Designing an Antibody Fv Against a RelE/StbE Family Toxin

A tyrosine on a beta strand marks this site on a RelE/StbE family addiction module toxin from Bacteroidota, and both antibody chains rest against it.

Target: MNDIEEQEEHLYELYYATIFKKELKKFKKQAEKIKKILAVVKLLEKGGVSEIPKKMKPHMLIGQYQGCLECHIEGDLLLIWQQDDEEMVIVLERLGSHLELFSK

Starting Fv: VH: QVQLVQSGAEVKKPGSSVKVSCKASGGTSNNHAFSWVRQAPGQGLEYLGWISLRSGTAKYNEKFKGRVTITADKSTSTAYMELSSLRSEDTAVYYCARQYGPEEIFTGARYWGQGTMVTVSS VL: DVVMTQSPLSLPVTLGQPASISCRSSQSLVDDDGDIYLYWFQQRPGQSPRRLIYKASNRTSGVPDRFSGSGSGTDFTLKISRVEAEDVGVYYCMQILEEPFTFGQGTKLEIK

Computed backbone of the complex, before any changes:
């Protein structure tokens, strides 16, 4: 009975910032990275940060990304998003290497 | 859960103004916008404008020719819509709606208030 | 202004049967990145509108899966696979690509 409800449970509405869309396009020829990115995005849509595996080190950011969360998809590939639990919305903000996302 | 509570019904004379309030309860986020939509009796929905709570920037449907003013009080999560120079055809239910919307992202009026009946009669 | 045209304006349906509502826009509602700015709302008698579908095809949380949205460009459809008594009301499409944001005229769904 309860197992059937798990198939369609999406807690968050998912939106994409313009710069995130451009950054995602950079990976269009890297099928394995695209699969990993989309898998993490699907987890966020399902239940937000609590769905992200601990090994990906999900955490809150400070400084220039105050109010955002981050995780490590793999190696030096970072995903930055906003999560609003009052509106149940996730906005995907940035995608890239540490240098790309935190450079001046 | 976000709940939008609007001020009560109003009866107004032609030529006067009305100000309707919309308070969001149950939330503290400032990353959203309030939209105002009206519905004349037996008619469809008509968009009036919106305001970003974070920036205070407001946008308007120019059909109303400057008669509508939308403001917000960030500290109370309350938006206001004022319609001036009232006419009988302004008789309608006025709805507020709330969307997650820094200026770039719109969720399409996910949450709606209960509506405020404004009747304009002599 | 973007004109939104719904058809039919009145839709009597037998309980348990499918229903389909068309919405056409006077210009494309798709942006340069492929995002679609078409939304569907339901207004039950005596109630405030509620959002059914966002971005043409995504159901709002809590909306039954018998509701589905489809389309792109200028032609959009809301389908109800099996109409139930609680589905009586007026359905509106709305565009939020260009200001002023505009609604279709509404489609009144009734059980016959």
């Amino acid at each position: 009975m309860n197992d059937i409800e798990e198939q369609e449970e999406h807690l968050y509405e998912l939106y994409y910032a313009t710069i995130f869309k451009k950054e995602l396009k950079k990976f269009k020829k890297q099928a394995e990275k695209i699969k990993k990115i989309l898998a993490v995005v699907k987890l966020l849509e399902k239940g937000g940060v609590s769905e992200i595996p601990k090994k990906m080190k999900p955490h809150m950011l400070i400084g220039q990304y105050q109010g955002c969360l981050e995780c490590h998809i793999e190696g030096d590939l970072l995903l930055i998003w906003q999560q609003d639990d009052e509106e149940m919305v996730i906005v995907l903000e940035r995608l890239g290497s540490h240098l790309e996302l935190f450079s001046k | 859960q976000v709940q939008l509570v609007q001020s009560g019904a109003e009866v107004k004379k032609p030529g006067s103004s009305v100000k309707v309030s919309c308070k969001a309860s149950g939330g503290t986020s400032n990353n959203h916008a309030f939209s105002w939509v009206r519905q004349a009796p037996g008619q469809g929905l008509e968009y009036l404008g919106w305001i970003s709570l974070r920036s205070g920037t407001a946008k308007y449907n120019e059909k109303f020719k400057g008669r509508v003013t939308i403001t917000a009080d960030k500290s109370t999560s309350t938006a206001y819509m004022e319609l001036s120079s009232l006419r009988s055809e302004d008789t309608a239910v006025y709805y507020c709606a709330r969307q997650y919307g820094p200026e770039e992202i719109f969720t399409g009026a996910r949450y709606w208030g209960q509506g405020t009946m404004v009747t304009v009669s002599s | 202004d973007v004109v939104m045209t719904q058809s039919p304006l009145s839709l009597p349906v037998t309980l348990g049967q499918p229903a389909s509502i068309s919405c056409r826009s006077s210009q494309s509602l798709v942006d340069d990145d492929g995002d679609i700015y078409l939304y569907w709302f339901q207004q039950r008698p005596g109630q405030s509108p509620r959002r059914l579908i966002y971005k043409a095809s995504n159901r709002t949380s809590g909306v039954p899966d018998r509701f589905s949205g489809s389309g792109s460009g200028t032609d959009f459809t809301l389908k109800i696979s099996r109409v139930e008594a609680e589905d009586v009301g007026v359905y509106y499409c709305m565009q939020i690509l260009e200001e002023p944001f505009t609604f279709g005229q509404g489609t009144k769904l009734e059980i016959k």

Antibody residues carry HC (heavy chain) or LC (light chain) and are numbered sequentially along each chain; unprefixed residues are the target's. That tyrosine, Y15, initially meets HC I105, HC T107, LC Y54 and LC K55. HC Y100 lies over V89 and V91, antibody arginines pair with E13 and E87, and CDR-L1 aspartates face K21 and K25. All structures here are modelled, and binding effects are predicted from them rather than measured.

Design 1. What does HC P102N do in CDR-H3? Result: It is predicted to be advantageous and enters the working design. Neither residue holds a steady target contact, but elsewhere HC H32 gains a hydrogen bond to D84, HC R98 a salt bridge with E86, and HC Y100 a backbone hydrogen bond to E87. Removing proline's constraint may let the loop settle differently.

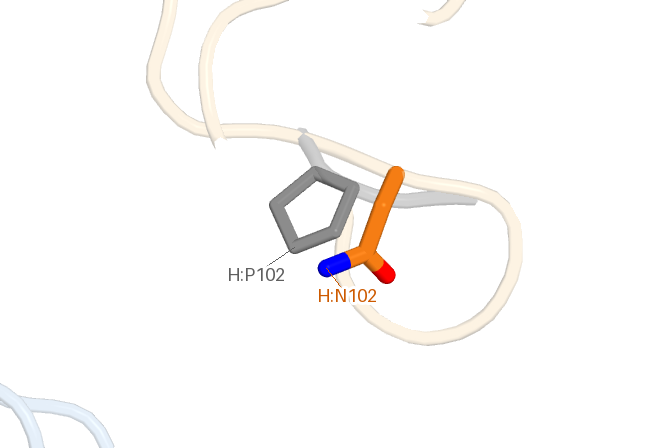
HC P102N, with the old side chain gray and the new one orange; target residues, blue in close-ups, are too distant to appear here. In every panel, a dashed line is a polar contact in that particular model; a bond that most other predictions lack is treated as absent in the text.

Design 2. Does lengthening a CDR-L1 acid with LC D35E matter? Result: The predicted effect is neutral, and the working design stands. Aspartate's salt bridge to K21 gives way to glancing contact with Y16 and K21, and LC D31 also loses its bridge to K21. The contacts do not explain why this costs so little.

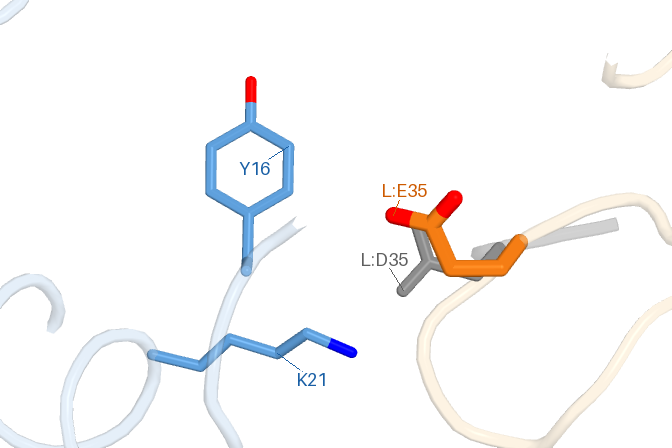
LC D35E beside target Y16 and K21.

Design 3. How does HC Y100R fare in CDR-H3? Result: It is predicted to weaken binding. Arginine keeps the hydrogen bond to Q82 and the packing against V89 and V91, and even adds a salt bridge with D84. A flat ring may simply cover those valines better than a flexible, charged chain.

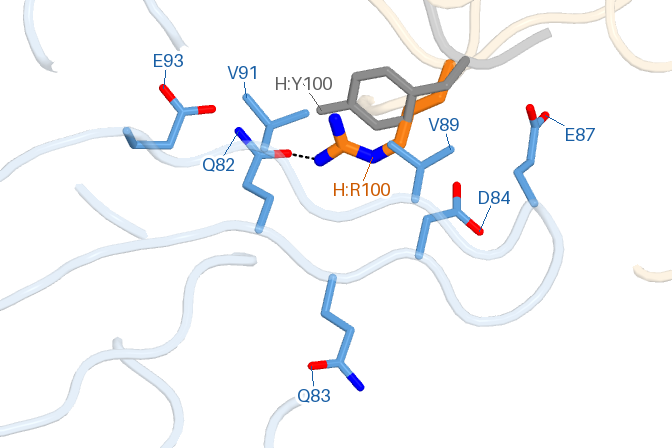
HC Y100R among target Q82, D84, E87, V89 and V91.

Design 4. What about HC R110V, later in that loop? Result: A large predicted loss follows. Arginine forms a salt bridge with E13 and a hydrogen bond to the E87 backbone, which valine's side chain cannot supply. The variant has no reliable modelled placement, so its contacts are unknown.

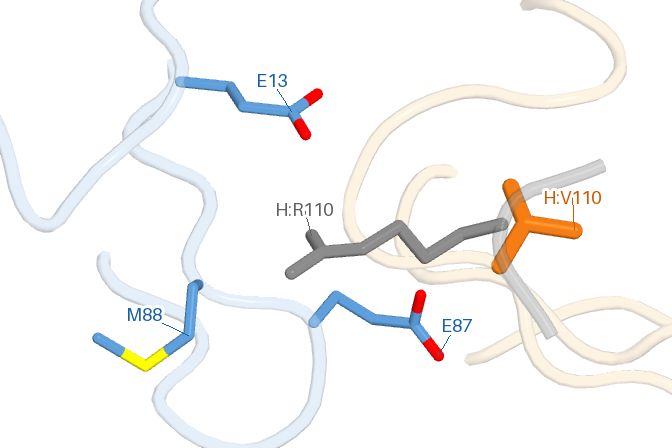
HC R110V laid onto the earlier design's pose, near target E13, E87 and M88.

Design 5. What happens when HC Q99K accompanies HC Y100S? Result: The pair is predicted to be severely damaging. HC Q99 only grazes E87, whereas HC Y100 covers D84, E87, V89 and V91. Losing the ring is a plausible cause, but the new complex is uncertain and neither mutation is tested alone.

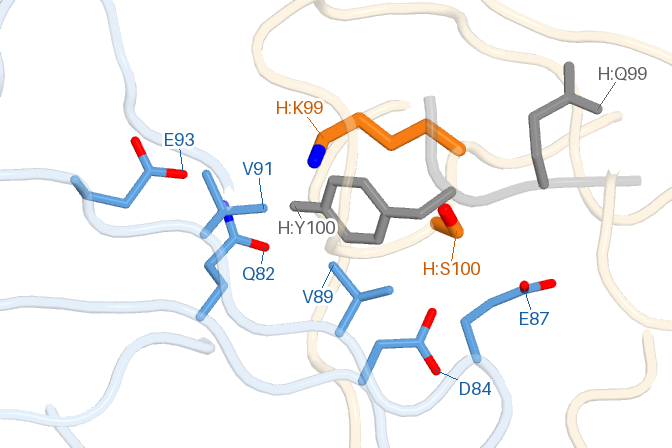
HC Q99K and HC Y100S near target Q82, D84, E87, V89 and V91.

Design 6. How does HC E104M, removing a CDR-H3 charge, compare? Result: The predicted effect is negative. Glutamate rests against A17 and hydrogen-bonds to both the backbone and side chain of T18. Methionine merely brushes T18, probably because it lacks the carboxylate that accepts those bonds.

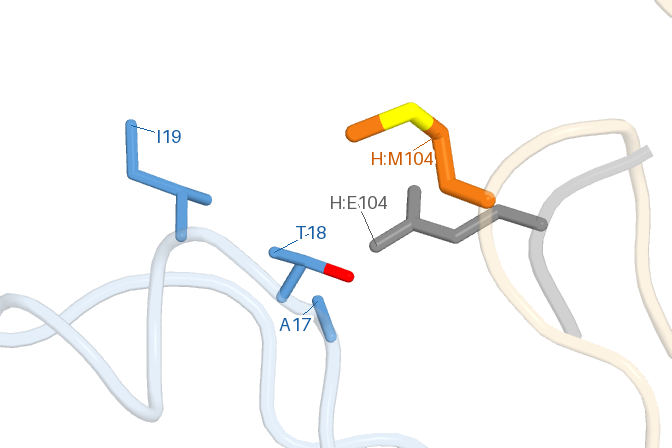
HC E104M beside target A17, T18 and I19.

Design 7. What does HC Q99R bring to CDR-H3? Result: Binding is predicted to weaken. Like glutamine, arginine scarcely reaches E87, and the neighbouring HC Y100 loses its backbone hydrogen bond to that residue. The longer side chain may disturb the loop without finding a partner for its charge.

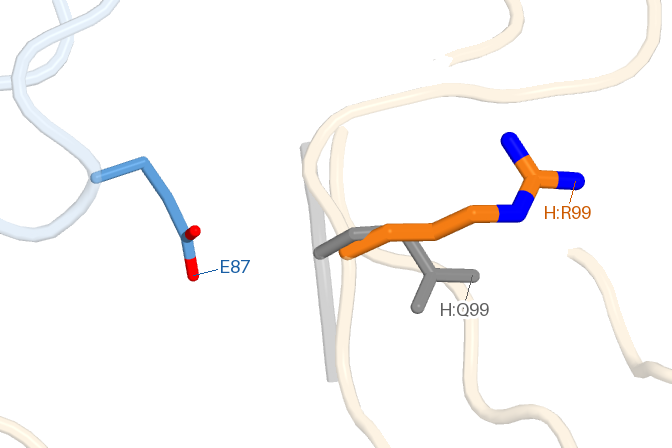
HC Q99R near target E87.

Design 8. How does the site take HC T107L, also in CDR-H3? Result: The predicted loss is large. Leucine keeps threonine's packing against Y15, adds a backbone hydrogen bond there and reaches V89. However, HC I105 leaves Y15 and HC H32 loses its bond to D84, suggesting that the extra bulk displaces other contacts.

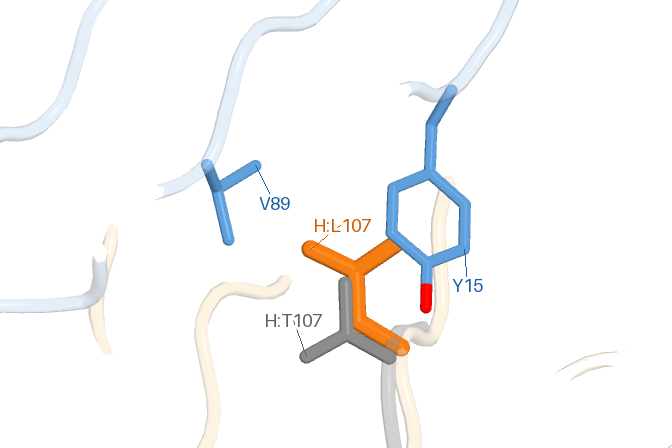
HC T107L with target Y15 and V89.

Design 9. What follows from HC T107F together with the framework mutation LC Y54N? Result: The predicted effect is strongly negative. The original residues lie against Y15 and E13 respectively, and the variant cannot be placed with confidence. Crowding at HC 107 would fit design 8, but losing the LC tyrosine could also contribute.

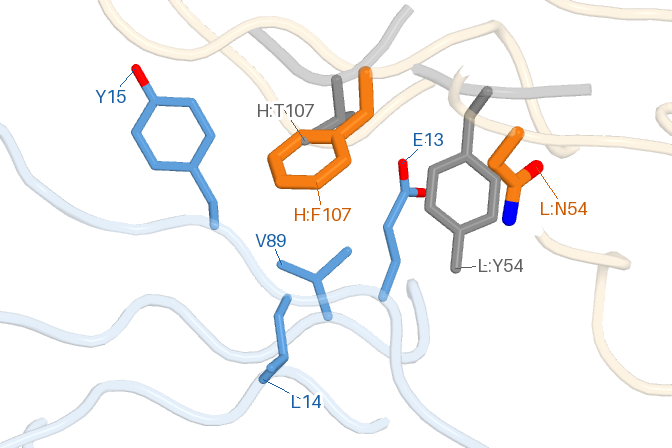
HC T107F and LC Y54N near target E13, L14, Y15 and V89.

Design 10. What if HC R110K exchanges one base for another? Result: It is predicted to be tolerated, without a gain, so arginine stays. Lysine preserves the E13 salt bridge and the hydrogen bond to the E87 backbone. A long, positively charged donor appears to be what matters.

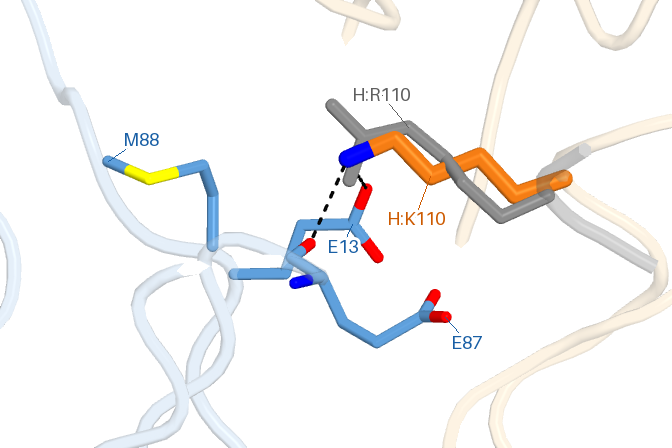
HC R110K with target E13, E87 and M88.

Design 11. How do HC H32Y in CDR-H1 and HC L53H in CDR-H2 fare together? Result: Predicted binding is about unchanged, and neither is kept. Tyrosine gives up histidine's bond to D84 and only skims E87, while HC 53 has no steady contact either way. HC Y100 loses its Q82 bond, but new hydrogen bonds from HC G27 and HC T28 to E86 may compensate.

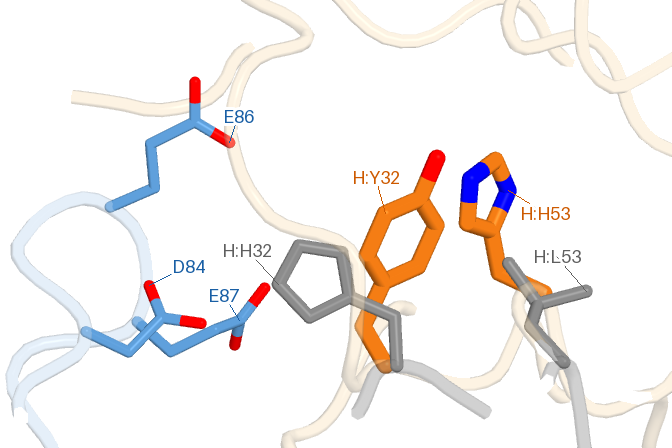
HC H32Y and HC L53H, with target D84, E86 and E87.

Design 12. What does an aromatic ring do in HC R110F? Result: It is predicted to be damaging. Arginine's links to E13 and E87 disappear, and phenylalanine finds no lasting contact. Taken with valine and lysine, this suggests that size cannot replace charge here.

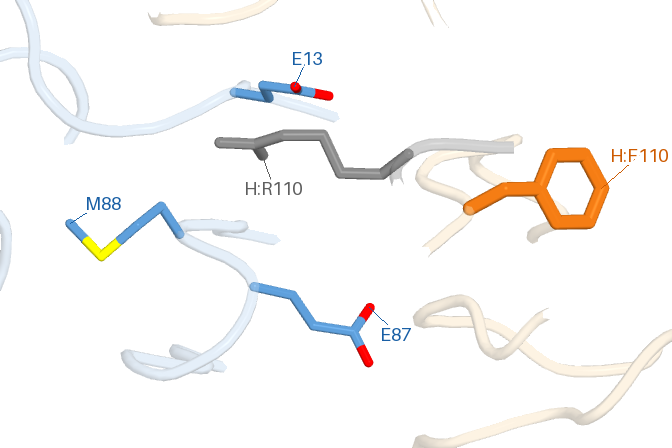
HC R110F near target E13, E87 and M88.

Design 13. What comes of combining HC Y100F with LC D33I? Result: The pair is predicted to strengthen binding, and both join the working design. Phenylalanine loses the hydrogen bonds to Q82 and E87 but still covers D84, E87, V89 and V91. Isoleucine replaces salt bridges to K21 and K25 with packing, presumably along their hydrocarbon stems, while LC D32 picks up a bridge to K25. This comparison cannot divide the credit.

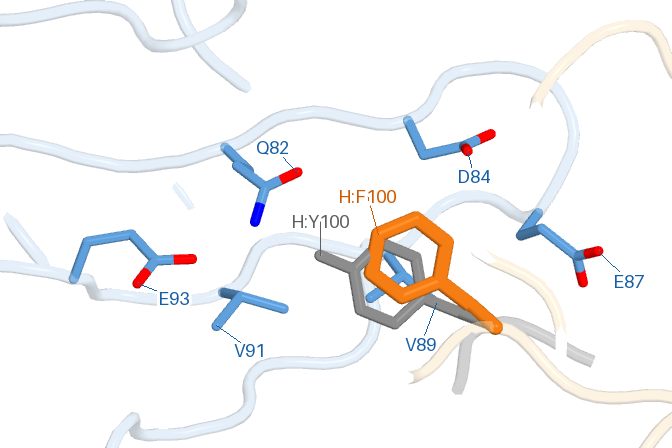
HC Y100F among target Q82, D84, E87, V89 and V91.

Design 14. Does adding a side chain to CDR-H1 with HC G26Y change anything? Result: The prediction is level, so glycine remains. Tyrosine leans on E86, which glycine hardly reaches, but HC T28 loses its backbone hydrogen bond there. The changes may cancel.

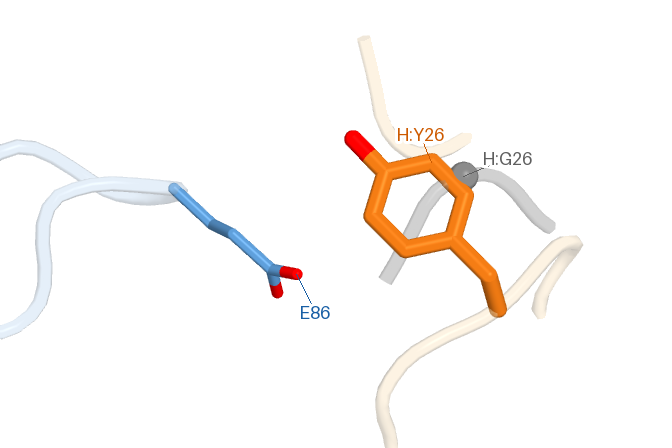
HC G26Y beside target E86.

Design 15. How does CDR-H3 respond to HC F106M? Result: The mutation is predicted to be tolerated, with no advantage, and is left behind. Both side chains only graze Y15, which may explain the indifference, although HC T28 and HC T107 lose backbone hydrogen bonds to the target.

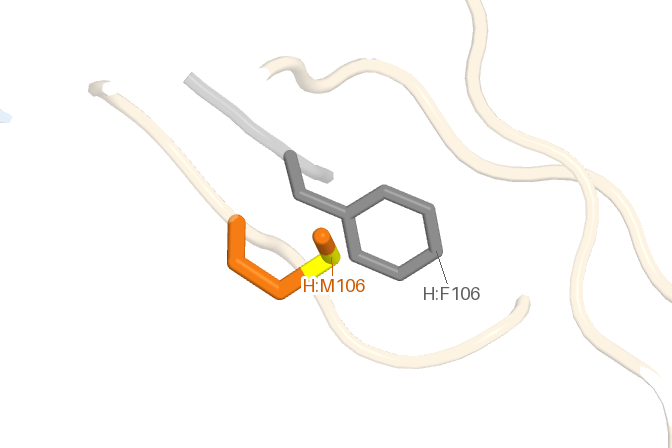
HC F106M, with no target residue near enough to draw.

Design 16. What is the effect of LC V30T in CDR-L1? Result: It brings a predicted gain and is carried forward. Neither residue steadily touches the target. On the other chain, HC Y111 gains a hydrogen bond to E87, though the contacts do not show how the mutation would cause that.

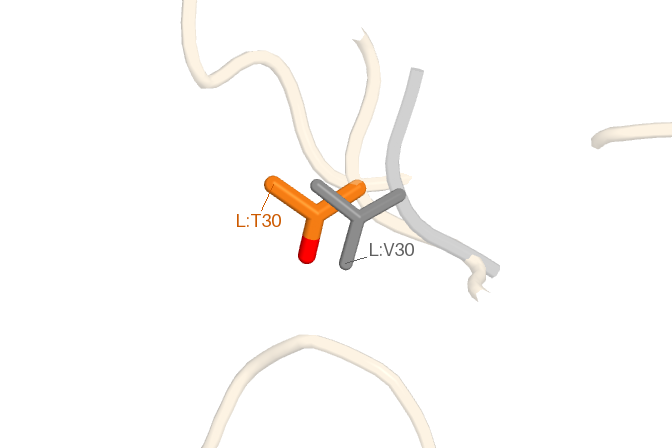
LC V30T, with no target residue close enough to show.

Design 17. What if LC I33D restores the original aspartate? Result: The reversal is predicted to weaken binding, so isoleucine stays. Salt bridges to K21 and K25 return, but packing against Y16 and K25 goes, as do hydrogen bonds from HC T28 and HC Y111. This isolates a predicted benefit of isoleucine in this background, perhaps because exposed salt bridges compete with water.

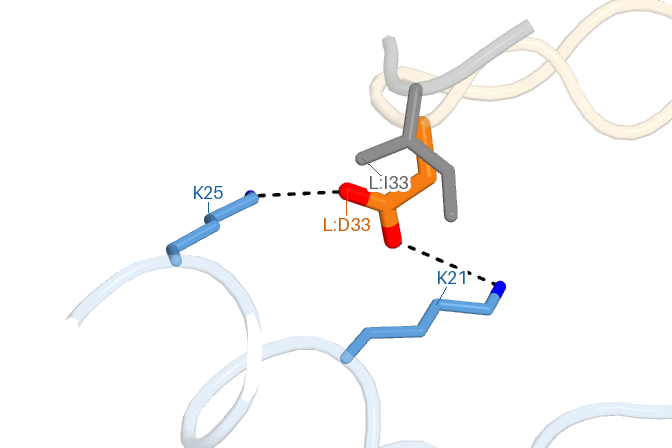
LC I33D near target K21 and K25, with the old binder laid onto the new pose.

Design 18. What does HC A58T do in CDR-H2? Result: Little change is predicted, and alanine is retained. Neither residue engages the target steadily. HC Y111 loses its bond to E87, which cautions against crediting that bond alone for design 16.

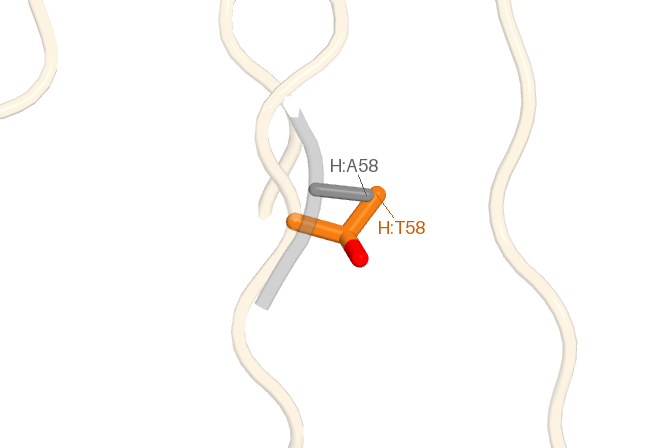
HC A58T, with no target residue within drawing range.

The best design overall carries HC Y100F, HC P102N, LC V30T and LC D33I. Its predicted gain over the start is large, and its interface is modelled with moderate confidence.

Final Fv: VH: QVQLVQSGAEVKKPGSSVKVSCKASGGTSNNHAFSWVRQAPGQGLEYLGWISLRSGTAKYNEKFKGRVTITADKSTSTAYMELSSLRSEDTAVYYCARQFGNEEIFTGARYWGQGTMVTVSS VL: DVVMTQSPLSLPVTLGQPASISCRSSQSLTDDIGDIYLYWFQQRPGQSPRRLIYKASNRTSGVPDRFSGSGSGTDFTLKISRVEAEDVGVYYCMQILEEPFTFGQGTKLEIK

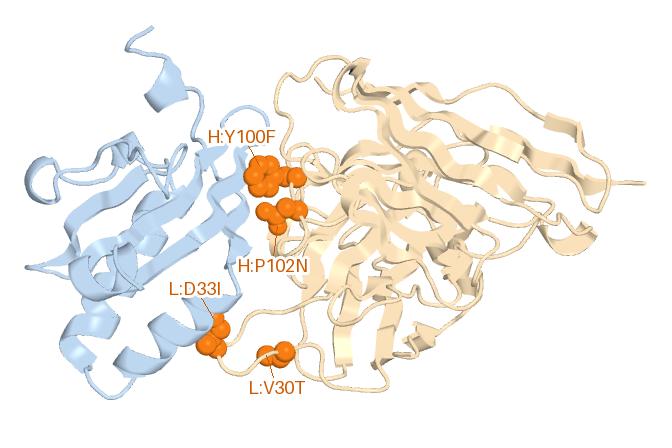
The final complex, with the target pale blue, the Fv pale orange and side chains that differ from the start as orange spheres.

What, then, does this target want? In CDR-H3, the predictions favor an aromatic ring at HC 100 over V89 and V91, a hydrogen-bond acceptor such as glutamate at HC 104 facing T18, compact threonine at HC 107 against Y15, and arginine or lysine at HC 110 for E13. In CDR-L1, they favor isoleucine at LC 33 against Y16, K21 and K25, with neighbouring aspartates pairing with the lysines. Away from direct contact, they prefer asparagine at HC 102 and threonine at LC 30.

They disfavor bulk at HC 107, nonpolar replacements at HC 104 or HC 110, and arginine at HC 99 or HC 100, despite the nearby acids. On this surface, an added salt bridge does not by itself make a predicted gain.